# Reviewing a nanobody interface with Minor tail protein

This site on Minor tail protein poses a problem of mixed chemistry: small hydrophobic side chains and a phenylalanine lie among acidic, basic and amide groups. A binder has to cover the nonpolar surface without leaving buried polar atoms unpaired. All structures and outcomes here are model predictions rather than experimental measurements.

Target sequence: MKPVKLGMYGKGRTSWIDFRDVITAFEPFETSGAFHGTPVPKGDGVYIHMGQMPTDERDNFRAVGPDITYVVYSYVTPIAWHVDGAGWFRTNAGHSNTTKKHMGKLCGIDFQG

Starting nanobody (VHH): EVQLVESGGGVVQPGGSLRLSCAASGFTFSNYHDYWYRQAAGIERELIATIYSDGSTRYVDSVKGRFTISRDNSENTMYLQMNSLRAEDTGLYYCARFDISDNGRAYWGQGTLVTVSS

Computed backbone of the complex, before any changes:
């Protein structure tokens, strides 16, 4: 399945509503830059590269890897994810300005916590 | 203050049984996914059994029919009953708890060693 093309900036900018709708429908998306998301077949989450996730978040992520069903990335780092039976979760790590903008597009998602 | 402590590991002959316990402390009564993992020497940790917040369970194929995960929320303890043990079950067994209500934090125990040998 090909990713839905969404826009971060400028005239092609996509609203947070469209990001929410694509992400919560478990559809893959990409942008021209480093922001992208993909569904994960149940069980495959054990193979996810955790990028620059801080150690405590890596431990959390690894524990639920088999139940991860969607991941949103900034560059190669997971910044939000869905856990089967539990809902949506996001990083609490400090961010670059670019990652803060990616997190801003997720404001329509009902994160746990 | 939050802690998971495994116990019940030991040396057992092939075909034998062990019951592992994971005592949880410092948690409030809330929603958890609870897991048992194991790690053999030189291999990454592998999931073996899950008990979800709704009480349903899942097992990897290599342990189905031999292992049973359970949880007693009133005692804040989860268990892994291991029957018909085989040499390949040897490893360090970890419990993990994913606290859905605490911003999805996961906690890991320190592990308990299971050795299956004659």
């Amino acid at each position: 399945m090909k990713p839905v093309k969404l826009g971060m900036y400028g005239k092609g900018r996509t609203s947070w509503i469209d990001f929410r709708d694509v992400i919560t429908a478990f559809e893959p998306f990409e942008t021209s830059g480093a922001f992208h998301g993909t569904p994960v077949p149940k069980g495959d989450g054990v193979y996810i590269h955790m990028g620059q996730m801080p150690t405590d978040e890596r431990d959390n992520f690894r524990a639920v890897g088999p139940d991860i069903t969607y991941v949103v990335y900034s560059y190669v780092t997971p910044i939000a994810w869905h856990v089967d039976g539990a809902g949506w979760f996001r990083t609490n790590a400090g961010h670059s300005n670019t990652t803060k903008k990616h997190m801003g597009k997720l404001c329509g998602i009902d994160f746990q916590g | 203050e939050v802690q998971l402590v495994e116990s019940g590991g030991g040396v057992v002959q092939p075909g034998g049984s062990l019951r592992l316990s994971c005592a949880a402390s410092g948690f409030t009564f809330s929603n958890y996914h609870d897991y048992w993992y194991r790690q053999a020497a030189g291999i990454e940790r592998e999931l073996i059994a899950t008990i979800y917040s709704d009480g349903s369970t899942r097992y990897v194929d290599s342990v189905k029919g031999r292992f049973t995960i359970s949880r007693d929320n009133s005692e804040n303890t989860m268990y892994l009953q291991m029957n018909s043990l085989r040499a390949e079950d040897t490893g360090l067994y970890y419990c993990a708890r994913f606290d859905i209500s605490d911003n999805g934090r996961a906690y890991w125990g320190q592990g308990t060693l299971v050795t299956v040998s004659s």

Residues are numbered sequentially along each chain, not by an antibody scheme, and every mutation is in the binder. The starting design, which is the first running best, meets the target with its framework and all three complementarity-determining regions (CDRs).

## Candidate 1

With p.His33Ile in CDR1 and p.Asn103Gly in CDR3, predicted affinity falls. Binder His33 hydrogen-bonds to the backbone of target Asp84 and lies against Gly85 and Ala86, while binder Asn103 only grazes the surface. Isoleucine cannot make that bond, but no reliable bound structure emerges to show the cause. The starting design stays.

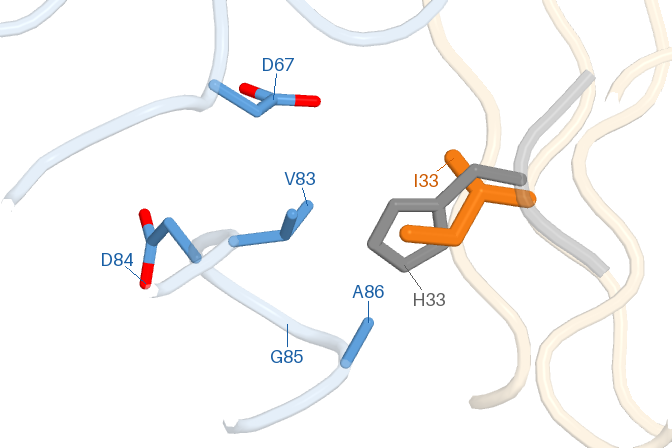
The p.His33Ile mutation is shown near target Asp84, Gly85 and Ala86, with the old side chain gray, the new one orange and target residues blue. In every panel, a dashed line is a polar contact in that particular model; the text follows the consensus of the predictions, so the two can differ.

## Candidate 2

Pairing p.His33Ile with p.Arg105Lys in CDR3 underperforms in silico. Lysine keeps the positive charge at a position that brushes target Asn60, while the histidine's hydrogen bond is again forfeited. The complex is too uncertain to apportion blame, and neither mutation is kept.

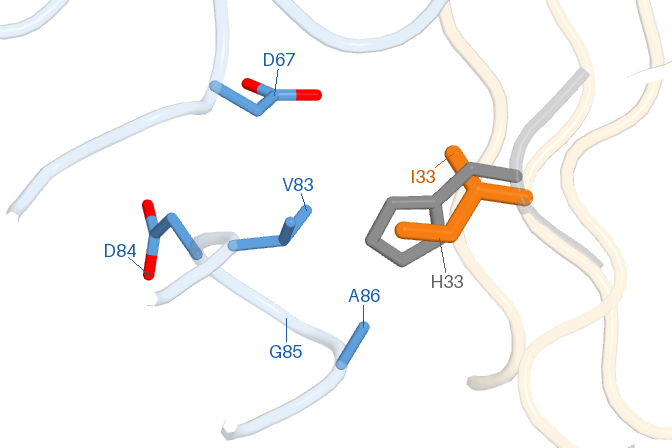
The p.His33Ile mutation appears with target Asp67 and Val83 through Ala86.

## Candidate 3

Together, p.Tyr35Ala, p.Thr50Tyr, p.Ile100Leu and p.Asn103Pro are expected to reduce affinity sharply. Binder Tyr35, in CDR1, covers target Val64 and hydrogen-bonds to Asp67, work for which alanine lacks both ring and hydroxyl. The other mutations add bulk near target Asp67, reshape a side chain touching Ala86 and restrict the CDR3 backbone. Any could contribute, as the candidate has no dependable pose.

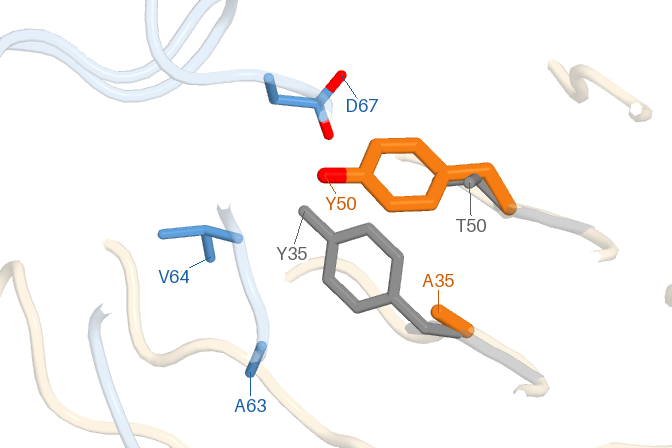
Laid onto the earlier design's pose, p.Thr50Tyr and p.Tyr35Ala appear with target Ala63, Val64 and Asp67.

## Candidate 4

With p.Tyr32Ser, p.His33Ile, p.Asn103Gly and p.Arg105Lys, predicted affinity rises, and all four enter the running best. The contacts do not explain the gain. Binder Ile33 gives up the histidine's hydrogen bond for glancing contacts, Gly103 and Lys105 remain peripheral, and Phe98 loses its packing against target Val83.

Binder position 32 makes no steady contact before or after. Serine might alter how CDR1 sits, but it is not isolated: the other three mutations have not been tried together without it.

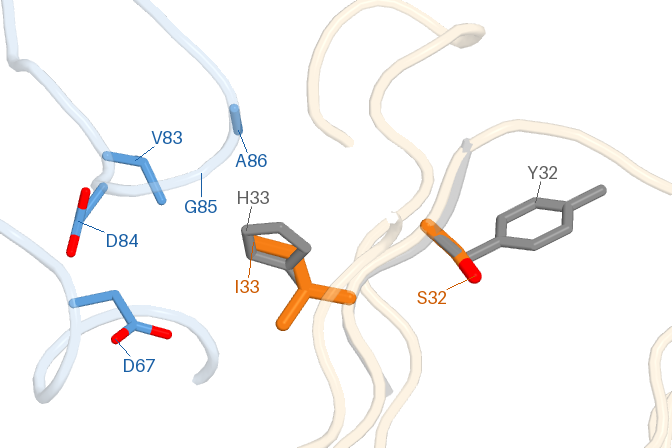
The p.His33Ile and p.Tyr32Ser mutations are drawn with target Asp67 and Val83 through Ala86.

## Candidate 5

The pair p.Tyr35Phe and p.Ser53Ala underperforms by a wide margin in silico. Phenylalanine rests against target Ala63 and Val64 but lacks the hydroxyl that bonds to Asp67. Binder position 53 loses only a faint touch on target Gly85, so depriving the carboxylate of a partner is the likelier cause.

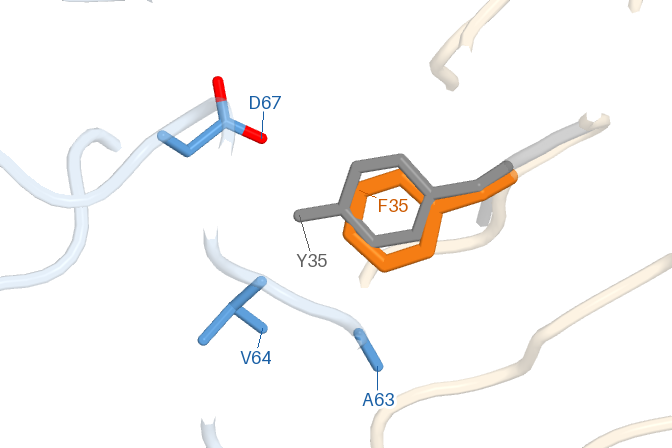
The p.Tyr35Phe mutation is shown beside target Ala63, Val64 and Asp67.

## Candidate 6

After p.Tyr52Phe, p.Arg58Tyr, p.Ile100Val and p.Gly104Lys, predicted affinity falls steeply. In the running best, CDR2's Tyr52 hydrogen-bonds to target Lys42 and Asp67, which phenylalanine cannot do. Binder Gly104 bonds through its backbone to target Asn60, in a geometry that lysine may disfavor. The side chains at binder positions 58 and 100 also provide packing, and without a credible new pose the causes stay entangled.

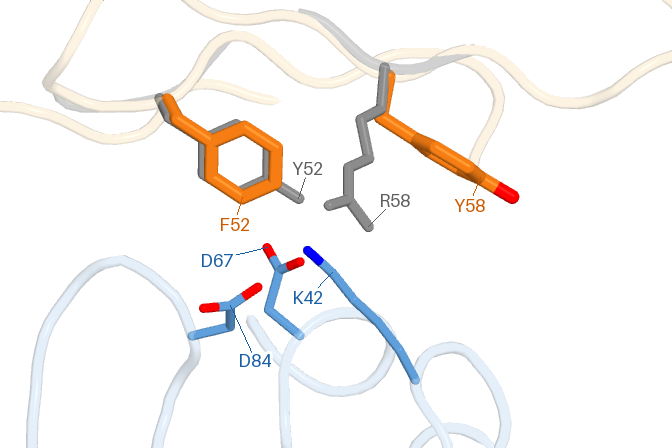
Overlaid on the earlier design's pose, p.Tyr52Phe and p.Arg58Tyr appear with target Lys42, Asp67 and Asp84.

## Candidate 7

Carrying p.Arg58Asp in CDR2 and p.Asp102Asn in CDR3, this candidate outperforms in silico and becomes the running best. Binder Arg58 presses a positive charge against target Lys42, whereas Asp58 has no steady contact. Binder Asn102 newly skims target Gly113, and binder Phe98 and Trp108 gain packing against target Asn60 and Arg62, respectively. Relief of repulsion or closer CDR3 seating could be responsible.

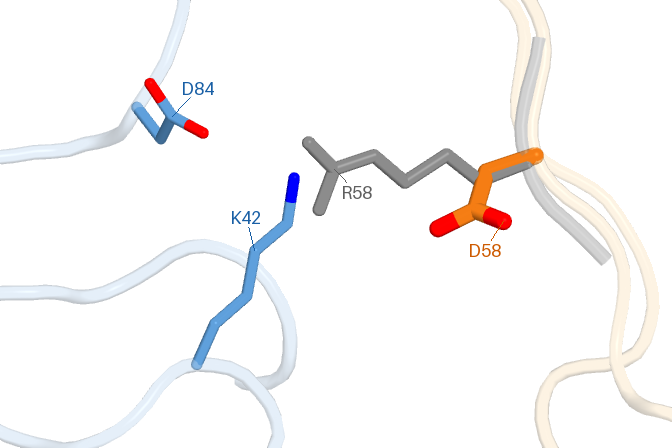
The p.Arg58Asp mutation is drawn with target Lys42 and Asp84.

## Candidate 8

Introducing p.Ser53Thr with the reversion p.Asp58Arg is expected to enhance affinity, and both are carried forward. Arginine again sits near target Lys42 but now forms a salt bridge with Asp84, which may offset the repulsion. Threonine, like serine, only brushes target Gly85.

Elsewhere, binder Ile100 gains packing against target Phe89, and binder Trp108 gains a hydrogen bond to the backbone of target Asp59. This outcome cautions against crediting the previous gain simply to removing arginine.

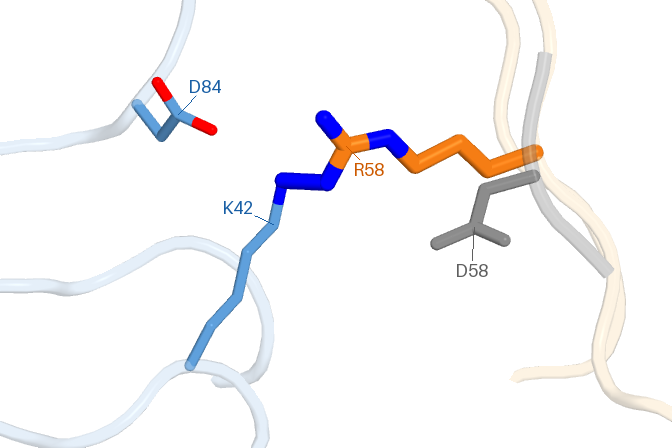
The p.Asp58Arg mutation appears beside target Lys42 and Asp84.

## Candidate 9

With p.Tyr35Asn, p.Arg58Lys, p.Gly103Asn and p.Ala106Leu, predicted affinity falls far below that of the running best. The aromatic cover over target Ala63 and Val64 is removed, and the partner of target Asp84 is shortened. Binder Ala106 sits against target Asn60 and bonds to it through the backbone, so leucine may crowd that fit. No trustworthy pose confirms this.

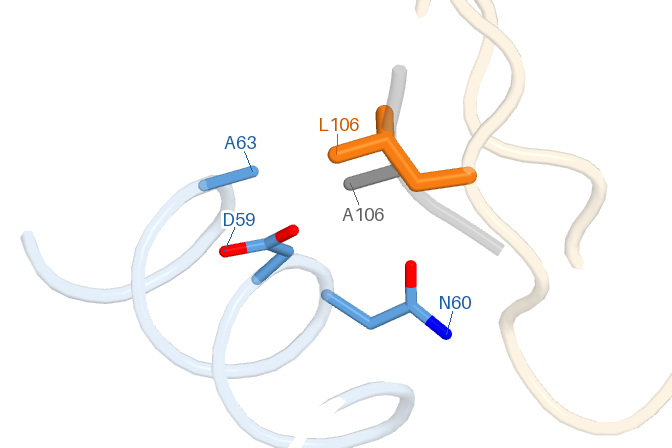
The p.Ala106Leu mutation is shown with target Asp59, Asn60 and Ala63.

## Candidate 10

Combining p.Tyr35Phe with p.Ala96Gly is expected to reduce affinity. Phenylalanine loses the bond to target Asp67 and merely grazes Ala63, with which binder position 96 no longer keeps contact. Binder Phe98 and Ala106 lose packing against target Asn60, and binder Trp108 loses its hydrogen bond, suggesting that the loosening spreads beyond the mutated positions.

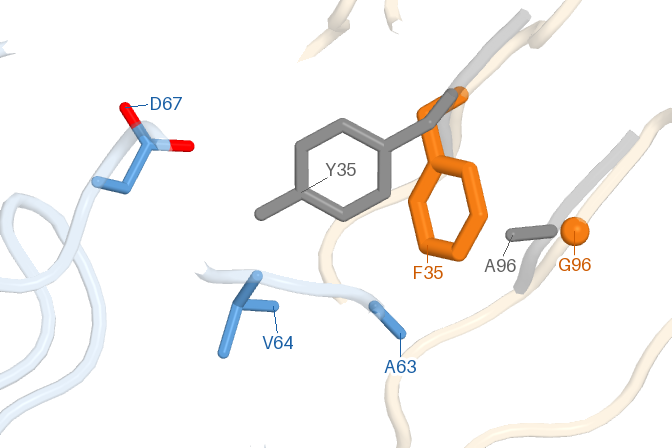
The p.Tyr35Phe and p.Ala96Gly mutations appear with target Ala63, Val64 and Asp67.

## Candidate 11

A candidate bearing p.Tyr35Asn and p.Asn102Thr underperforms heavily in silico. Binder Asn35 finds a hydrogen bond to the backbone of target Ala63 but gives up the ring's packing and the Asp67 bond. Binder position 102 touches target Gly113 lightly either way, so polarity alone seems a poor substitute for tyrosine's reach and surface.

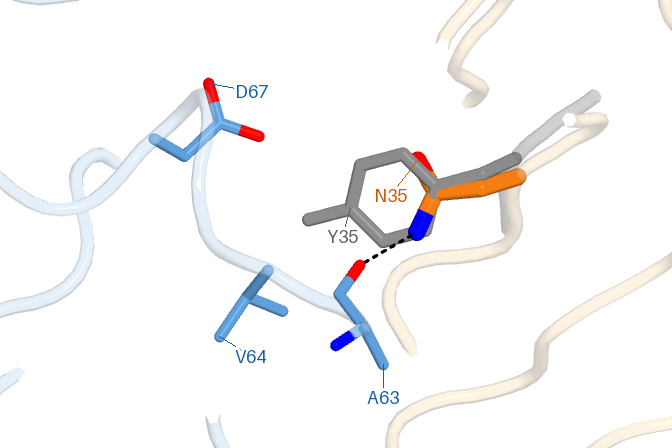
The p.Tyr35Asn mutation is drawn beside target Ala63, Val64 and Asp67.

## Candidate 12

The set p.Tyr35Phe, p.Tyr52Phe, p.Arg58Glu and p.Gly104Asn is expected to reduce affinity greatly. It strips both hydroxyls that bond to target Asp67, turns the partner of Asp84 into another acid, and replaces the glycine bonded to Asn60. Each is a plausible cost, although the model cannot place this binder with confidence.

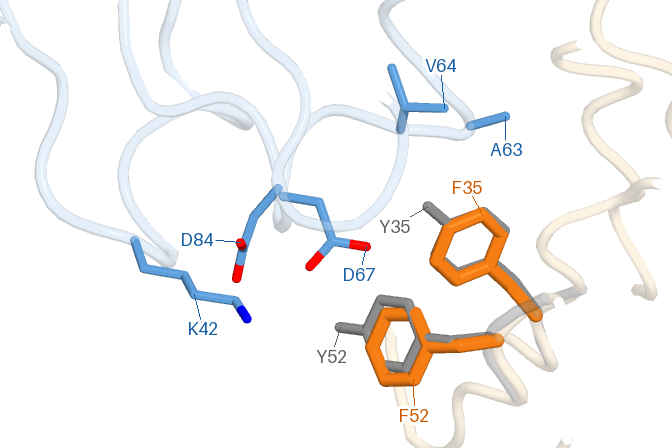
On the earlier design's pose, p.Tyr52Phe and p.Tyr35Phe are shown with target Lys42, Val64 and Asp67.

## Candidate 13

Under p.Ile33Val and p.Tyr35Arg, predicted affinity falls sharply. Binder Ile33 has only light contacts, so suspicion rests mainly on position 35. Arginine could in principle pair with target Asp67, but its flexible, charged chain may cover Ala63 and Val64 poorly. The new binding geometry is unresolved.

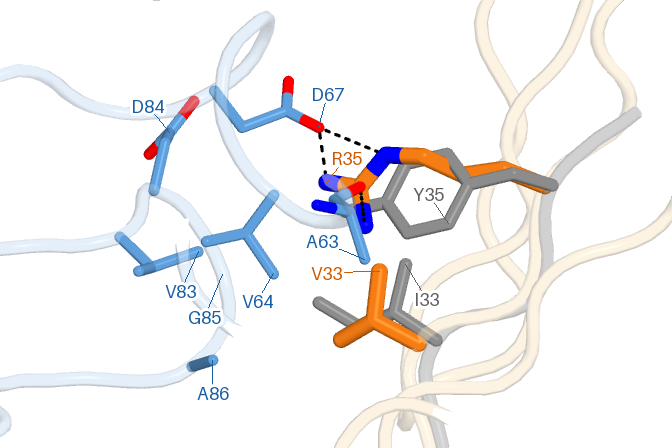
The p.Tyr35Arg and p.Ile33Val mutations appear with target Ala63, Val64, Asp67 and Val83 through Ala86.

## Candidate 14

Combining p.Tyr35Thr, p.Arg58Glu, p.Asn102Gly and p.Gly104Leu underperforms severely in silico. Threonine is probably too short to reach target Asp67, glutamate may repel Asp84 despite complementing Lys42, and leucine may distort the binder loop beside target Asn60. These are inferences from the old contacts, since no convincing complex is predicted.

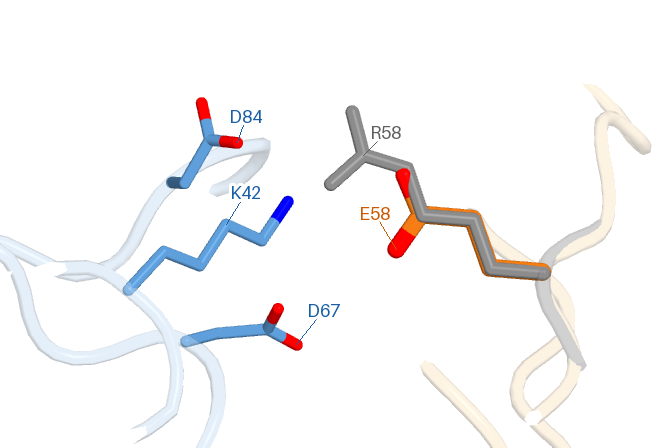
Placed on the earlier design's pose, p.Arg58Glu appears with target Lys42, Asp67 and Asp84.

## Candidate 15

The CDR3 mutations p.Ile100Val and p.Lys105Arg leave predicted affinity about the same. Valine, one carbon smaller, loses target Phe89 but still meets Ala86 and Gln112, so that extra reach seems dispensable here. Arginine skims target Asp56 and Asn60 just as lysine does. The running best stands.

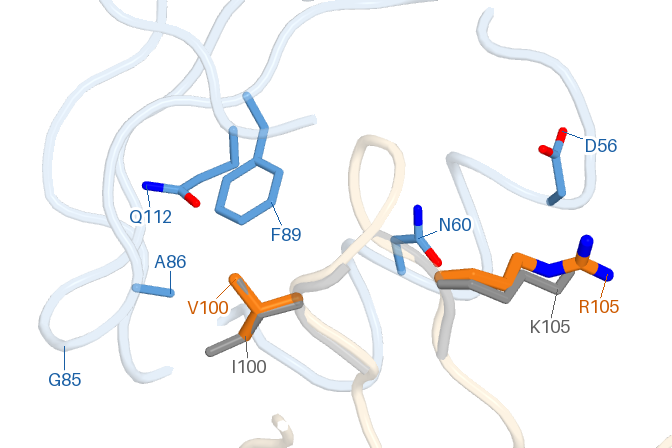
The p.Ile100Val and p.Lys105Arg mutations are shown with target Asp56, Asn60, Ala86, Phe89 and Gln112.

## Candidate 16

With p.Ile33Met and p.Ile100Val, the candidate roughly matches the running best in silico and does not replace it. The longer methionine turns light touches into packing against target Asp67, Val83 and Ala86, while valine again loses Phe89. The added contact brings no evident predicted benefit.

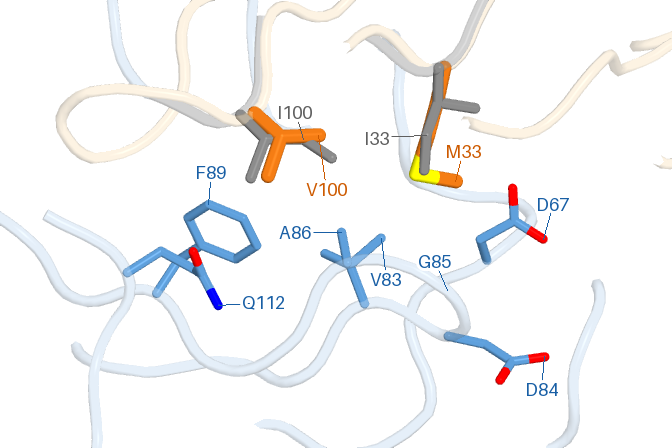
The p.Ile33Met and p.Ile100Val mutations are drawn with target Asp67, Val83, Ala86 and Phe89.

## Candidate 17

Making p.Arg58Trp and p.Phe98Leu is expected to reduce affinity by a large margin. Binder Phe98 spans target Asn60, Val64 and Phe89, a space that leucine may fill less well than a flat ring. Tryptophan cannot keep the salt bridge to target Asp84. The pose is uncertain, and the two effects cannot be separated.

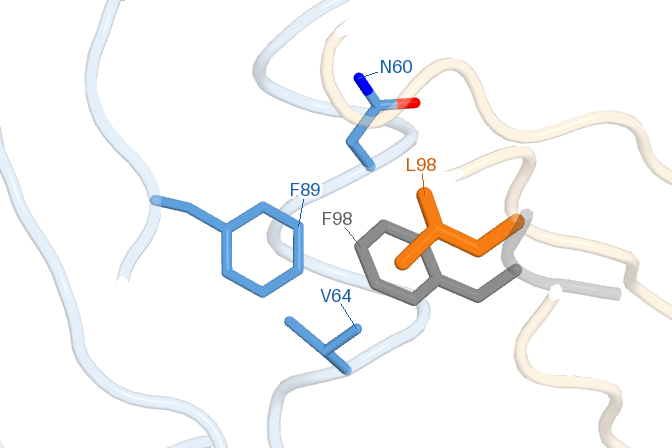
The p.Phe98Leu mutation appears among target Asn60, Val64 and Phe89.

## Candidate 18

With p.Gly103Lys and p.Lys105Thr, which shift a positive charge along CDR3, predicted affinity falls. Binder Lys103 settles against target Gly113 but drops glycine's light contacts with Phe89 and Gln112. Binder Thr105 still grazes target Asn60, though no longer Asp56. Binder Phe98 also loses its packing against target Asn60, hinting that the loop sits less well.

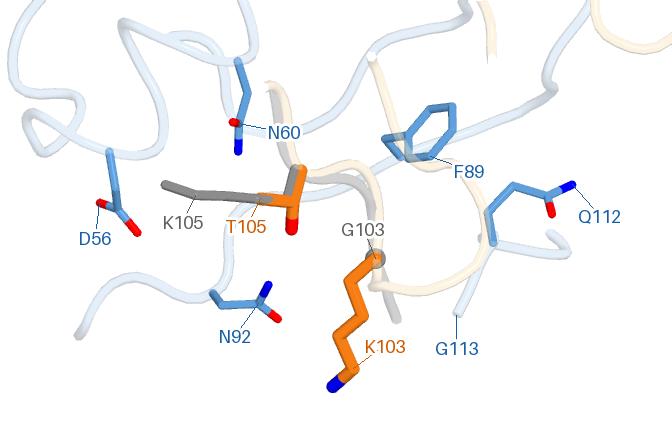
The p.Gly103Lys and p.Lys105Thr mutations are shown with target Asp56, Asn60, Phe89 and Gly113.

## Candidate 19

The pairing of p.Phe98Asp and p.Gly103His underperforms greatly in silico. Aspartate puts a charge where a ring covers target Val64 and Phe89, probably at a high cost in desolvation. Histidine adds bulk near target Gln112 and Gly113, and no reliable structure shows which mutation matters more.

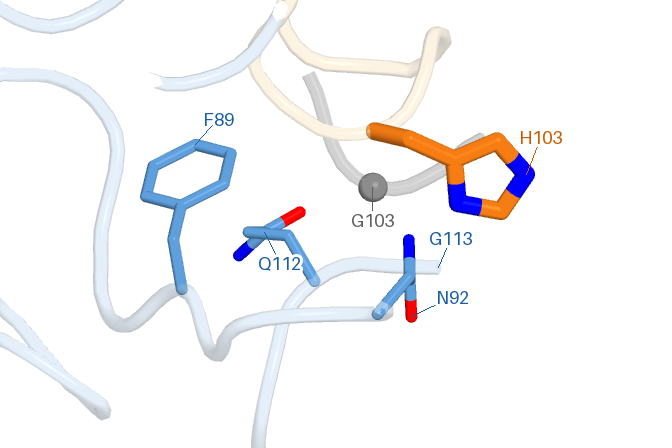
Set onto the earlier design's pose, p.Gly103His appears with target Phe89, Asn92, Gln112 and Gly113.

## The resulting design and what the target favors

Candidate 8 is the overall best and far outperforms the starting design in silico, with a moderately confident predicted interface. It carries p.Tyr32Ser, p.His33Ile, p.Ser53Thr, p.Asp102Asn, p.Asn103Gly and p.Arg105Lys. None of these positions makes a firm target contact, so their benefit may be indirect.

Final sequence: EVQLVESGGGVVQPGGSLRLSCAASGFTFSNSIDYWYRQAAGIERELIATIYTDGSTRYVDSVKGRFTISRDNSENTMYLQMNSLRAEDTGLYYCARFDISNGGKAYWGQGTLVTVSS

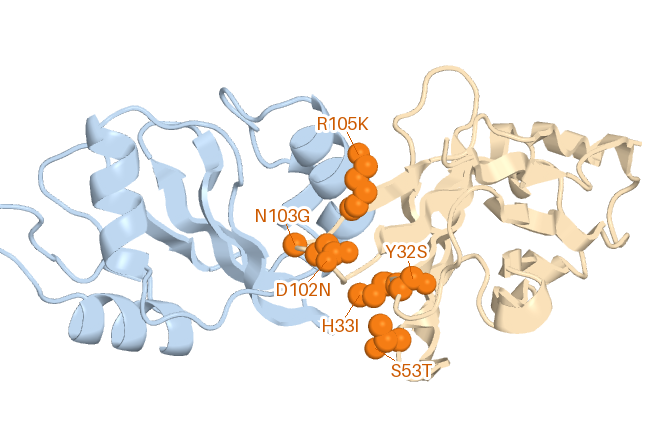
The whole final complex shows the target in pale blue, the binder in pale orange and side chains differing from the start as orange spheres.

The predictions favor tyrosines at binder positions 35 and 52, both bonded to target Asp67. Support is strongest for Tyr35, whose ring also covers target Ala63 and Val64: every candidate replacing it underperforms, although each carries other mutations. They also favor an aromatic ring at binder position 98 against target Val64 and Phe89, and isoleucine or valine at 100 against target Ala86. Arginine suits binder position 58 when it can reach target Asp84, though aspartate there also appears in an improved candidate.

Small residues at binder positions 104 and 106 appear to suit the backbone bonds to target Asn60. The binder's framework residues Tyr37, Leu47 and Trp108 engage the target's helical stretch from Asp59 to Pro66, but alternatives are untested. Binder positions 33 and 105 show some room for conservative variation.

On balance, the predictions argue against removing the hydroxyl partners of target Asp67, placing charge on the hydrophobic patch, or adding bulk at binder positions 103, 104 and 106.